# Matching charge and shape on the surface of CYP18-2

The site considered here on the peptidyl-prolyl cis-trans isomerase CYP18-2 mixes exposed nonpolar side chains with acids, bases and polar loops. A binder has to cover the nonpolar surface while compensating any charged group that it shields from water. This one is a helical minibinder of 76 residues.

Target sequence: MSARPEGSPPEVTLETSMGPFTVEMYYKHSPRTCRNFLELSRRGYYDNVLFHRIVKDFIVQGGDPTGTGRGGESIYGSKFEDEINKELKHTGAGILSMANAGPNTNGSQFFITLAPQPSLDGKHTIFGRVCRGMEVIKRLGSVQTDNTDRPIHEVKILRTKVID

Starting binder: SREELERLLREYYAAKAAYEEYVIIVEVRQRLADENGGPTSEYGRKKLNNAGNAAANAERMKELLPKVLAAARRVQ

The two are predicted to dock like this:
Amino acid sequence: MSARPEGSPPEVTLETSMGPFTVEMYYKHSPRTCRNFLELSRRGYYDNVLFHRIVKDFIVQGGDPTGTGRGGESIYGSKFEDEINKELKHTGAGILSMANAGPNTNGSQFFITLAPQPSLDGKHTIFGRVCRGMEVIKRLGSVQTDNTDRPIHEVKILRTKVID
Amino acid sequence: SREELERLLREYYAAKAAYEEYVIIVEVRQRLADENGGPTSEYGRKKLNNAGNAAANAERMKELLPKVLAAARRVQ
């Protein structure tokens, strides 16, 4: 098939237990956050990592190697600052954004929106979007979960492939 | 100590962030319940759980605030 055009944004394919999807990076808007995600992906940091929290019509969240929702580290060795851009908003499904525990607490955890989420704008670094495999995101978003929003049957990232 | 103040501040802002997220989830779940069988539906029951979690985090913020203020006074 055709080669990617020169100057295309970097991409990452996440091969999941429910199929693959690909995200494109907003590297110019969120360079530090994108560098973290790309490098963690290159290192296999996300290999065998659960989507530990899924809320129907809200988000699919993962990226914590402990699987608890309380773990995950950045490539910078500590939590790092938000990269909030006024022009980027959670306008629909398929937005890739950083999970956090308040301002400037980014580590490795991320989420993908399942619907517009304007209440998250300005609170989470948006750093990309799903560009292929949205049907996998919809499938992930439909799994049965327990009272803490954890999938009853494990769903996870098997491996990642950086396309830059 | 400054370490204690920093720890308490982190706990406070984590509770605040959790509270704000559960409020958003309550709104999403209310909409789903309205469309899919009302308050006794799966969505209505999960909404009540999320509202409980929001309330718990609001209580956690109330509990932490005087400790933050006391720790801040001790740092001076």

All structures and binding effects described here come from computation, and none from experiment.

At the start, binder helix 1 lays I24 and I25 against the target's F58 and forms salt bridges from E20, E21 and R29 to the target's K123, R53 and D149, respectively. Helix 2 reaches the target's K56 and the loop around T145 and N147. Each candidate is compared with the working design, the best one so far.

## E21D/Y43F/K46R/N49Q

Predicted affinity falls sharply with E21D/Y43F/K46R/N49Q, and the starting binder remains the working design. Originally, binder E21 pairs with target R53, while Y43, K46 and N49 on helix 2 meet the target's K56, T145 and N147. The mutations are conservative, but they alter reach or hydrogen-bonding geometry. No reliable pose emerges, and the loss cannot be assigned among them.

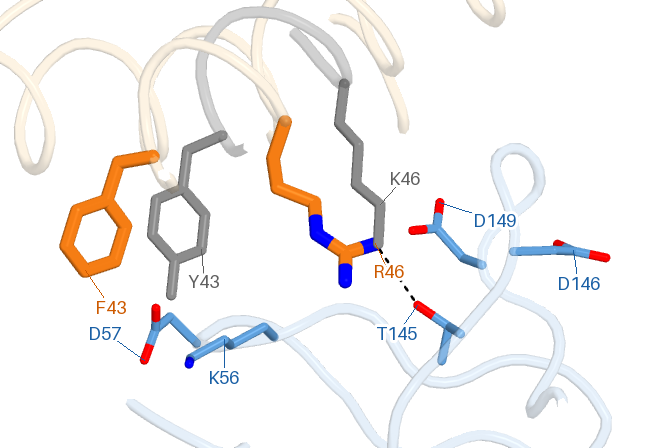
K46R and Y43F near target K56 and T145, with old side chains gray, new ones orange and target residues blue. Dashes in these pictures mark polar contacts in a single prediction; the description keeps to bonds found in a majority of the models.

## E20L

E20L causes a large decrease in predicted affinity and is discarded. The binder's glutamate on helix 1 forms a salt bridge with target K123, whereas leucine offers that lysine neither a countercharge nor a hydrogen bond. The variant has no dependable pose, which suggests that the ion pair helps to position the helix.

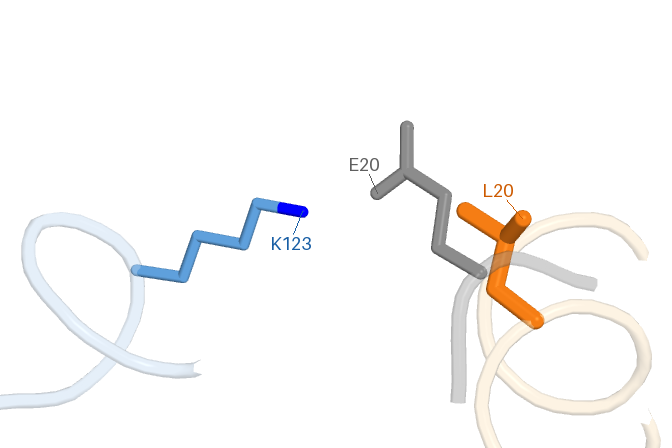
E20L near target K123, with the variant laid onto the earlier pose.

## E21L/I24L/L32M/N50W

With E21L/I24L/L32M/N50W, predicted affinity drops steeply, so none is kept. Binder E21 gives up the charge that pairs with target R53, and bulky tryptophan replaces an asparagine that only grazes target D149. The other mutations reshape helix 1 side chains lying against the target's F58, S119 and D57. The lost charge is a plausible cause, but the pose is too uncertain to tell.

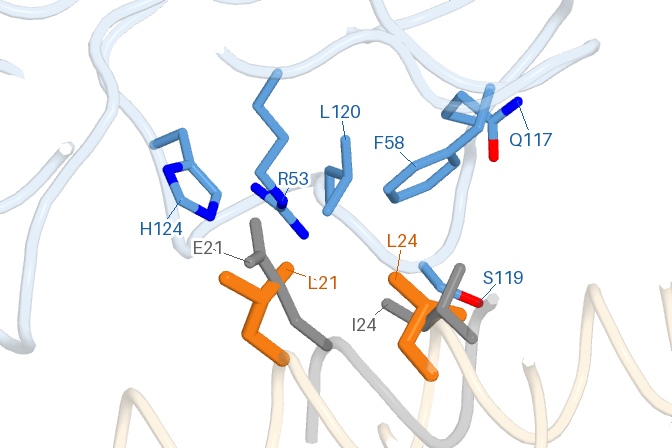
I24L and E21L beside target R53, F58, S119 and L120.

## Y43E

Predicted affinity rises with Y43E, which enters the working design. The tyrosine on binder helix 2 rests against target K56, but the glutamate makes no lasting contact, and binder L32 shifts from target D57 to K56. A negative charge near the lysine may help at a distance, although no salt bridge appears and the contacts leave the gain largely unexplained.

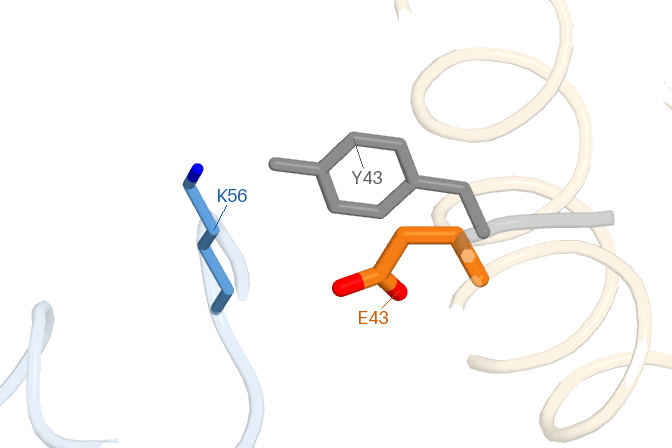
Y43E beside target K56.

## A17K/E20S

A17K/E20S lowers predicted affinity greatly and is set aside. Binder A17, on helix 1, just brushes the target's A101 and G102, where a long lysine may be hard to accommodate. Serine at position 20 is too short and lacks the charge to reproduce the bridge to target K123. Either could account for the absence of a well-defined pose.

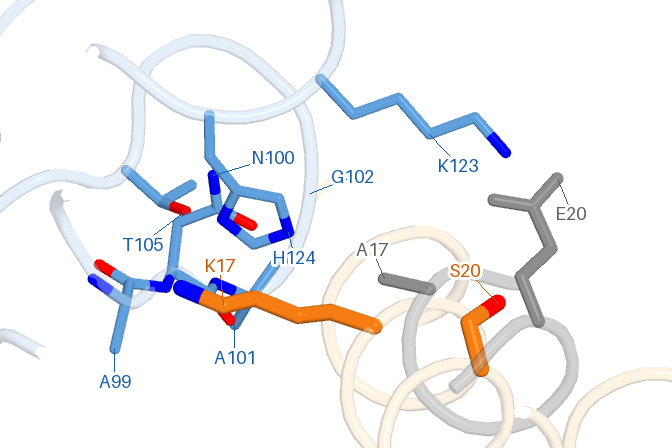
A17K and E20S overlaid on the earlier pose, near target A101, G102 and K123.

## E21D/K46Y

For E21D/K46Y, predicted affinity decreases markedly, and the working design stands. Binder D21 still pairs with target R53 and also touches F58. On helix 2, Y46 lies against target K56, giving up the lysine's hydrogen bonds to T145.

The whole pose shifts. Binder Y22 now reaches the target's R53 and D149, but binder Y13, E20 and I24 separate from target P103, K123 and F58, respectively. Preserving one ion pair appears to be of little use when the surrounding contacts come apart.

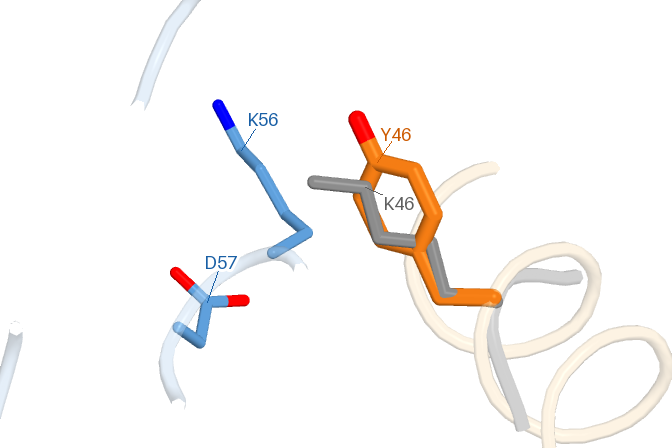
K46Y near target K56 and D57, with the old binder laid onto the new pose.

## L32P/N49D

Predicted affinity falls a long way with L32P/N49D, and the pair is dropped. Proline, which lacks a backbone NH, may distort helix 1 where binder L32 meets target K56. Aspartate cannot donate the side-chain hydrogen bond that binder N49 probably offers to the backbone of target N147. With no trustworthy pose, both explanations remain open.

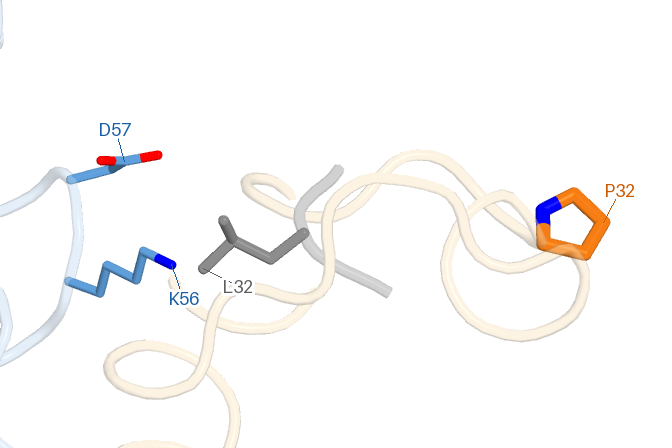
L32P near target K56 and D57, superimposed on the earlier pose.

## E20I

E20I also brings a large fall in predicted affinity and is not retained. Like leucine, isoleucine leaves target K123 without its acidic partner, and the binder finds no settled placement. The similar result from differently branched side chains points to the missing carboxylate.

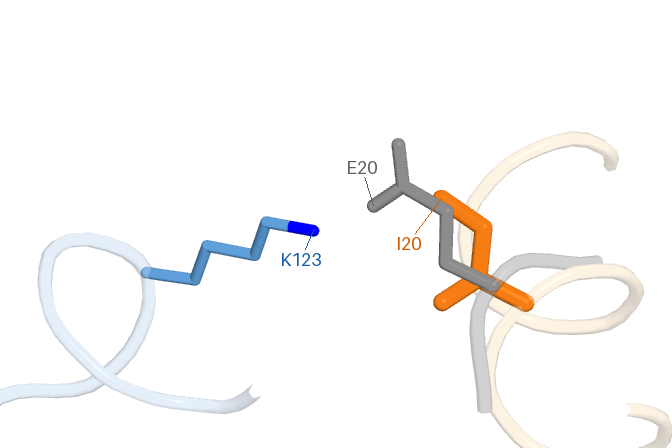
E20I and target K123, shown in the earlier design's pose.

## Y13Q/A18Q

Predicted affinity is essentially unchanged by Y13Q/A18Q, so the working design stays as it is. On binder helix 1, glutamine at position 13 lies against target P103 as tyrosine does, and position 18 has no persistent partner before or after. This edge of the interface seems tolerant, with no evident need for an aromatic ring.

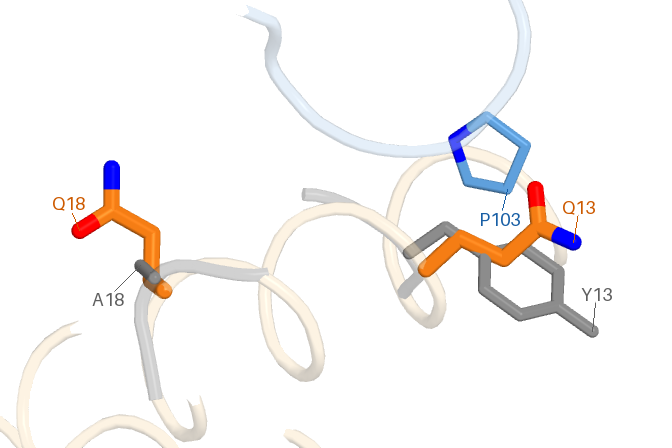
Y13Q and A18Q, with target P103.

## E20Q/E21K/I24M/V28I

A steep decrease in predicted affinity follows E20Q/E21K/I24M/V28I, and the candidate is rejected. It neutralizes the binder acid facing target K123 and reverses the charge facing target R53. It also changes the side chains packed against the target's F58, S119 and D57. Electrostatics offers the simplest explanation, though no reliable pose exists to check it against.

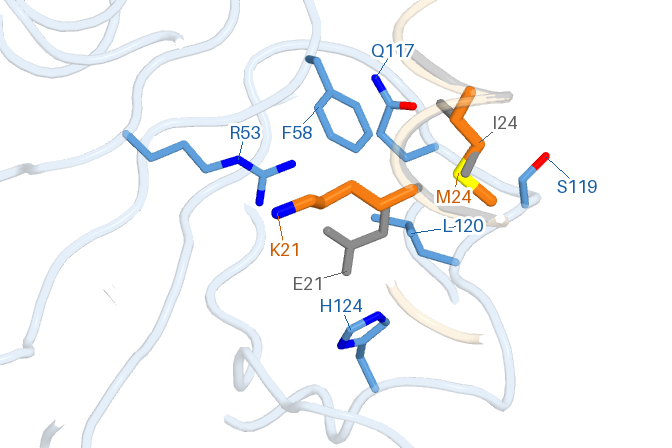
I24M and E21K laid onto the earlier pose, near target R53, F58 and S119.

## E20Y

With E20Y, predicted affinity falls heavily, and the glutamate stays. Tyrosine can in principle meet a lysine through its hydroxyl or the face of its ring. Here the binder cannot be placed with confidence, so neither seems to substitute for the salt bridge to target K123.

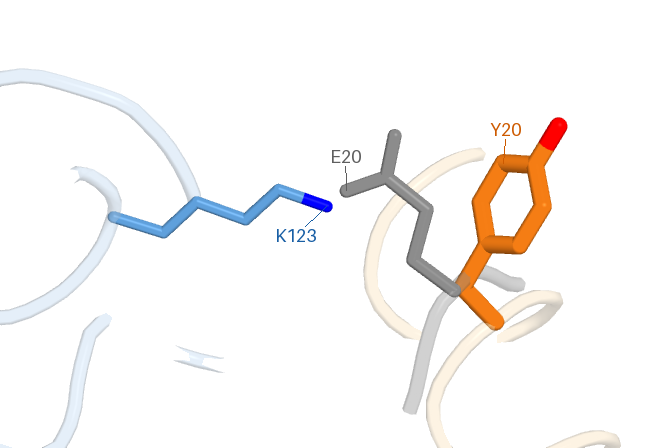
E20Y beside target K123, overlaid on the earlier pose.

## A14L/V28L

Predicted affinity decreases sharply for A14L/V28L, which is not carried forward. Both mutations enlarge helix 1 side chains: binder A14 lies just within reach of target A101, and V28 rests on target D57. Crowding at either position could keep the helix from seating, but the pose is too uncertain to reveal a clash.

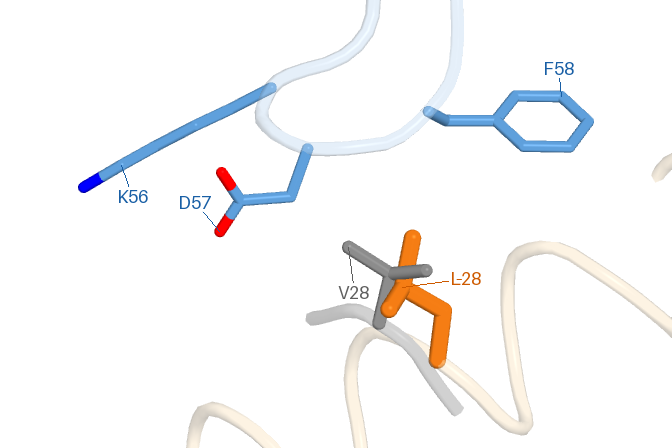
V28L near target K56, D57 and F58.

## N49H/G52R

N49H/G52R produces a large rise in predicted affinity, and both mutations join Y43E in the working design. On helix 2, binder N49 hydrogen-bonds to the backbone of target N147, whereas H49 packs against T148. Position 52 has no steady partner as either glycine or arginine.

The flat imidazole may suit this polar loop, offering packing surface while remaining compatible with water. Replacing glycine may also stabilize the helix, and the arginine could favor the loop's acidic character from a distance. The contributions of the two mutations cannot be separated.

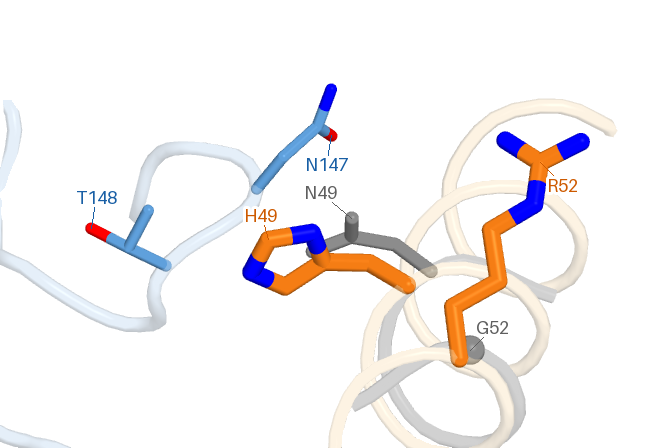
N49H and G52R, with target N147 and T148.

## A14N/A17F/L32V/H49D

Predicted affinity drops substantially with A14N/A17F/L32V/H49D, leaving the working design unchanged. On helix 1, F17 spreads over the target's N100, A101 and G102, while N14 still only skims target A101 and V32 keeps a contact with target D57. On helix 2, D49 loses the histidine's packing on target T148.

Binder K46 trades its bond to the backbone of target T145 for interactions with D146 and D149, and binder Y13 and E21 leave target P103 and F58. The added aromatic contact apparently does not offset these rearrangements.

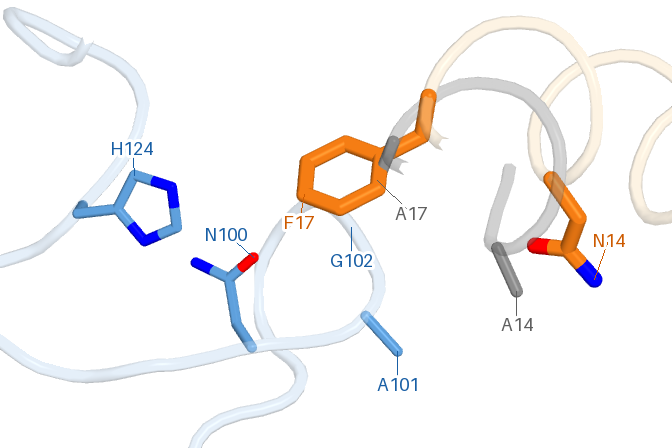
A17F and A14N near target N100, A101 and G102.

## A14L/E20N/L32S/H49Y

A14L/E20N/L32S/H49Y sends predicted affinity far down and is discarded. The binder gains bulk near target A101 and T148, and loses both the leucine against D57 and the charge facing K123. No convincing pose results. Earlier single mutations suggest that removing binder E20 could be enough, so little can be concluded about tyrosine at position 49.

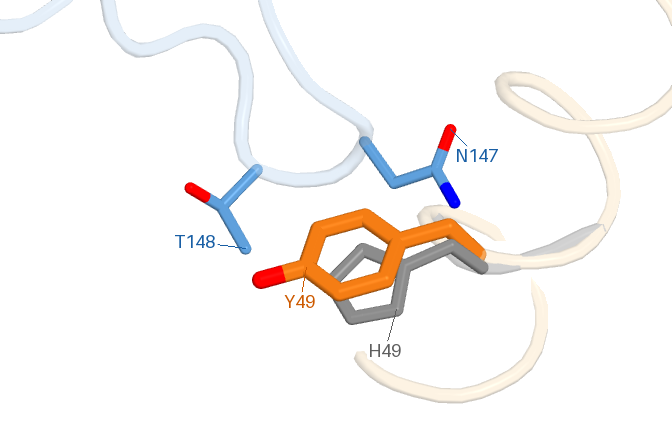
H49Y near target N147 and T148, laid onto the earlier pose.

## V28T/E43Y

Predicted affinity falls strongly with V28T/E43Y, so the working design keeps V28 and E43. Binder V28 now touches both D57 and F58 of the target, but threonine holds only D57. The restored binder Y43 returns to target K56, and binder H49 extends to target N147. Swapping a methyl for a hydroxyl beside the phenyl ring may be costly, as may undoing the earlier gain at position 43.

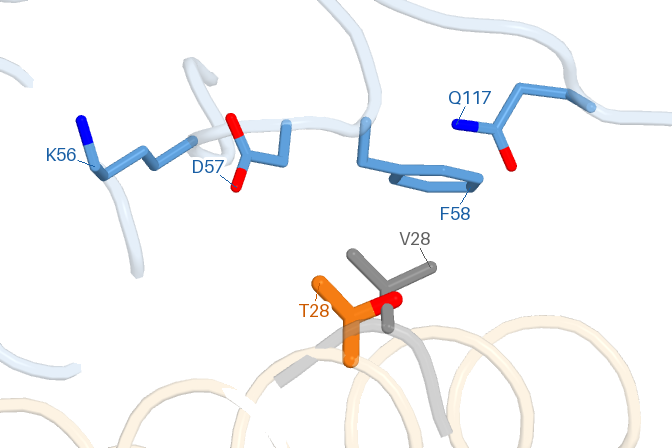
V28T beside target D57 and F58.

## I24L/V28T/R29Q/E43Y

Predicted affinity increases with I24L/V28T/R29Q/E43Y, and this candidate becomes the working design. Binder T28 and Y43 make the same contacts as in the previous candidate, so the difference lies with I24L and R29Q, singly or together. On helix 1, L24 keeps the isoleucine's contacts with target F58 and S119 and also reaches L120. Q29 replaces the arginine's salt bridge to target D149 with a hydrogen bond.

Elsewhere, binder R31 pairs with target D57, H49 extends to target N147, and K46 packs on target T145 while losing a hydrogen bond to it. Binder Y13 and E21 lose their packing on target P103 and F58. Leucine, branching farther from the backbone, may fit the nonpolar patch better, although it is never tested alone.

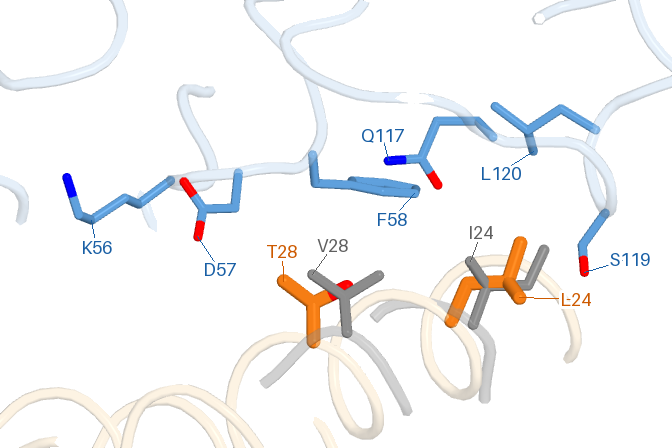
I24L and V28T near target D57, F58, S119 and L120.

## E20K

E20K causes a large fall in predicted affinity and is not adopted. A positive binder side chain now replaces the partner of target K123, and the pose becomes indeterminate. Repulsion may contribute, but neutral replacements also fare very poorly, so losing the salt bridge is probably sufficient.

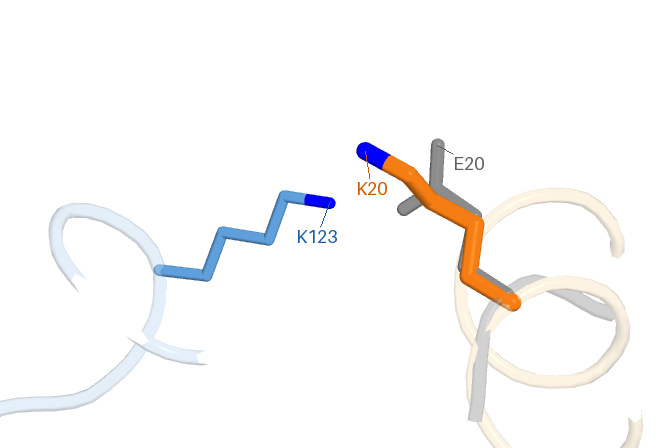
E20K near target K123, superimposed on the earlier pose.

## What CYP18-2 asks of a binder

The best design differs from the start by I24L/V28T/R29Q/N49H/G52R, with position 43 back to tyrosine. Its modelled interface is confident, and its predicted affinity is far above that of the starting binder.

Final binder: SREELERLLREYYAAKAAYEEYVLIVETQQRLADENGGPTSEYGRKKLHNARNAAANAERMKELLPKVLAAARRVQ

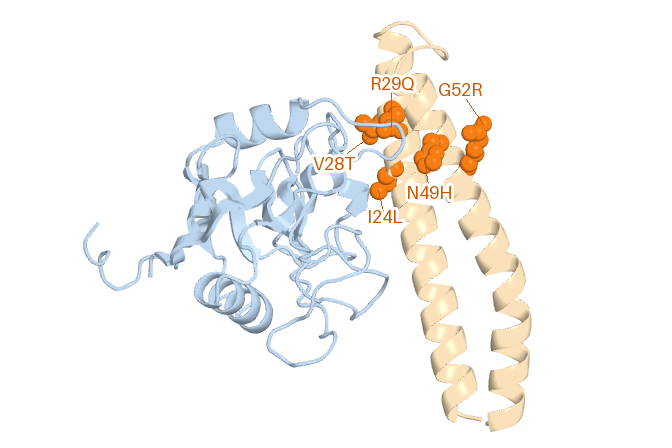
The final complex, with the target pale blue, the binder pale orange and side chains that differ from the start as orange spheres.

The predictions most clearly favor glutamate at binder position 20, opposite target K123. They also support keeping E21 against target R53, although that position is only ever changed alongside others. Next to these acids, aliphatic side chains at binder positions 24 and 25 cover the target's V55, F58 and L120.

Farther along helix 1, the favored design presents Q29 to target D149, T28 and R31 to target D57, and L32 to target K56. On helix 2, it keeps K46 at target T145, hydrogen-bonds N50 to target D149, and lays H49 against the target's N147 and T148, with R52 in place of glycine. Binder T28 and Y43 depend on context: together they are unfavorable until accompanied by I24L/R29Q.

Above all, the predictions argue against nonpolar, aromatic or positive replacements for binder E20. More tentatively, since the evidence comes from combined mutations, they disfavor added bulk at binder positions 14, 17 and 28, proline at 32, replacement of K46, and aspartate at 49.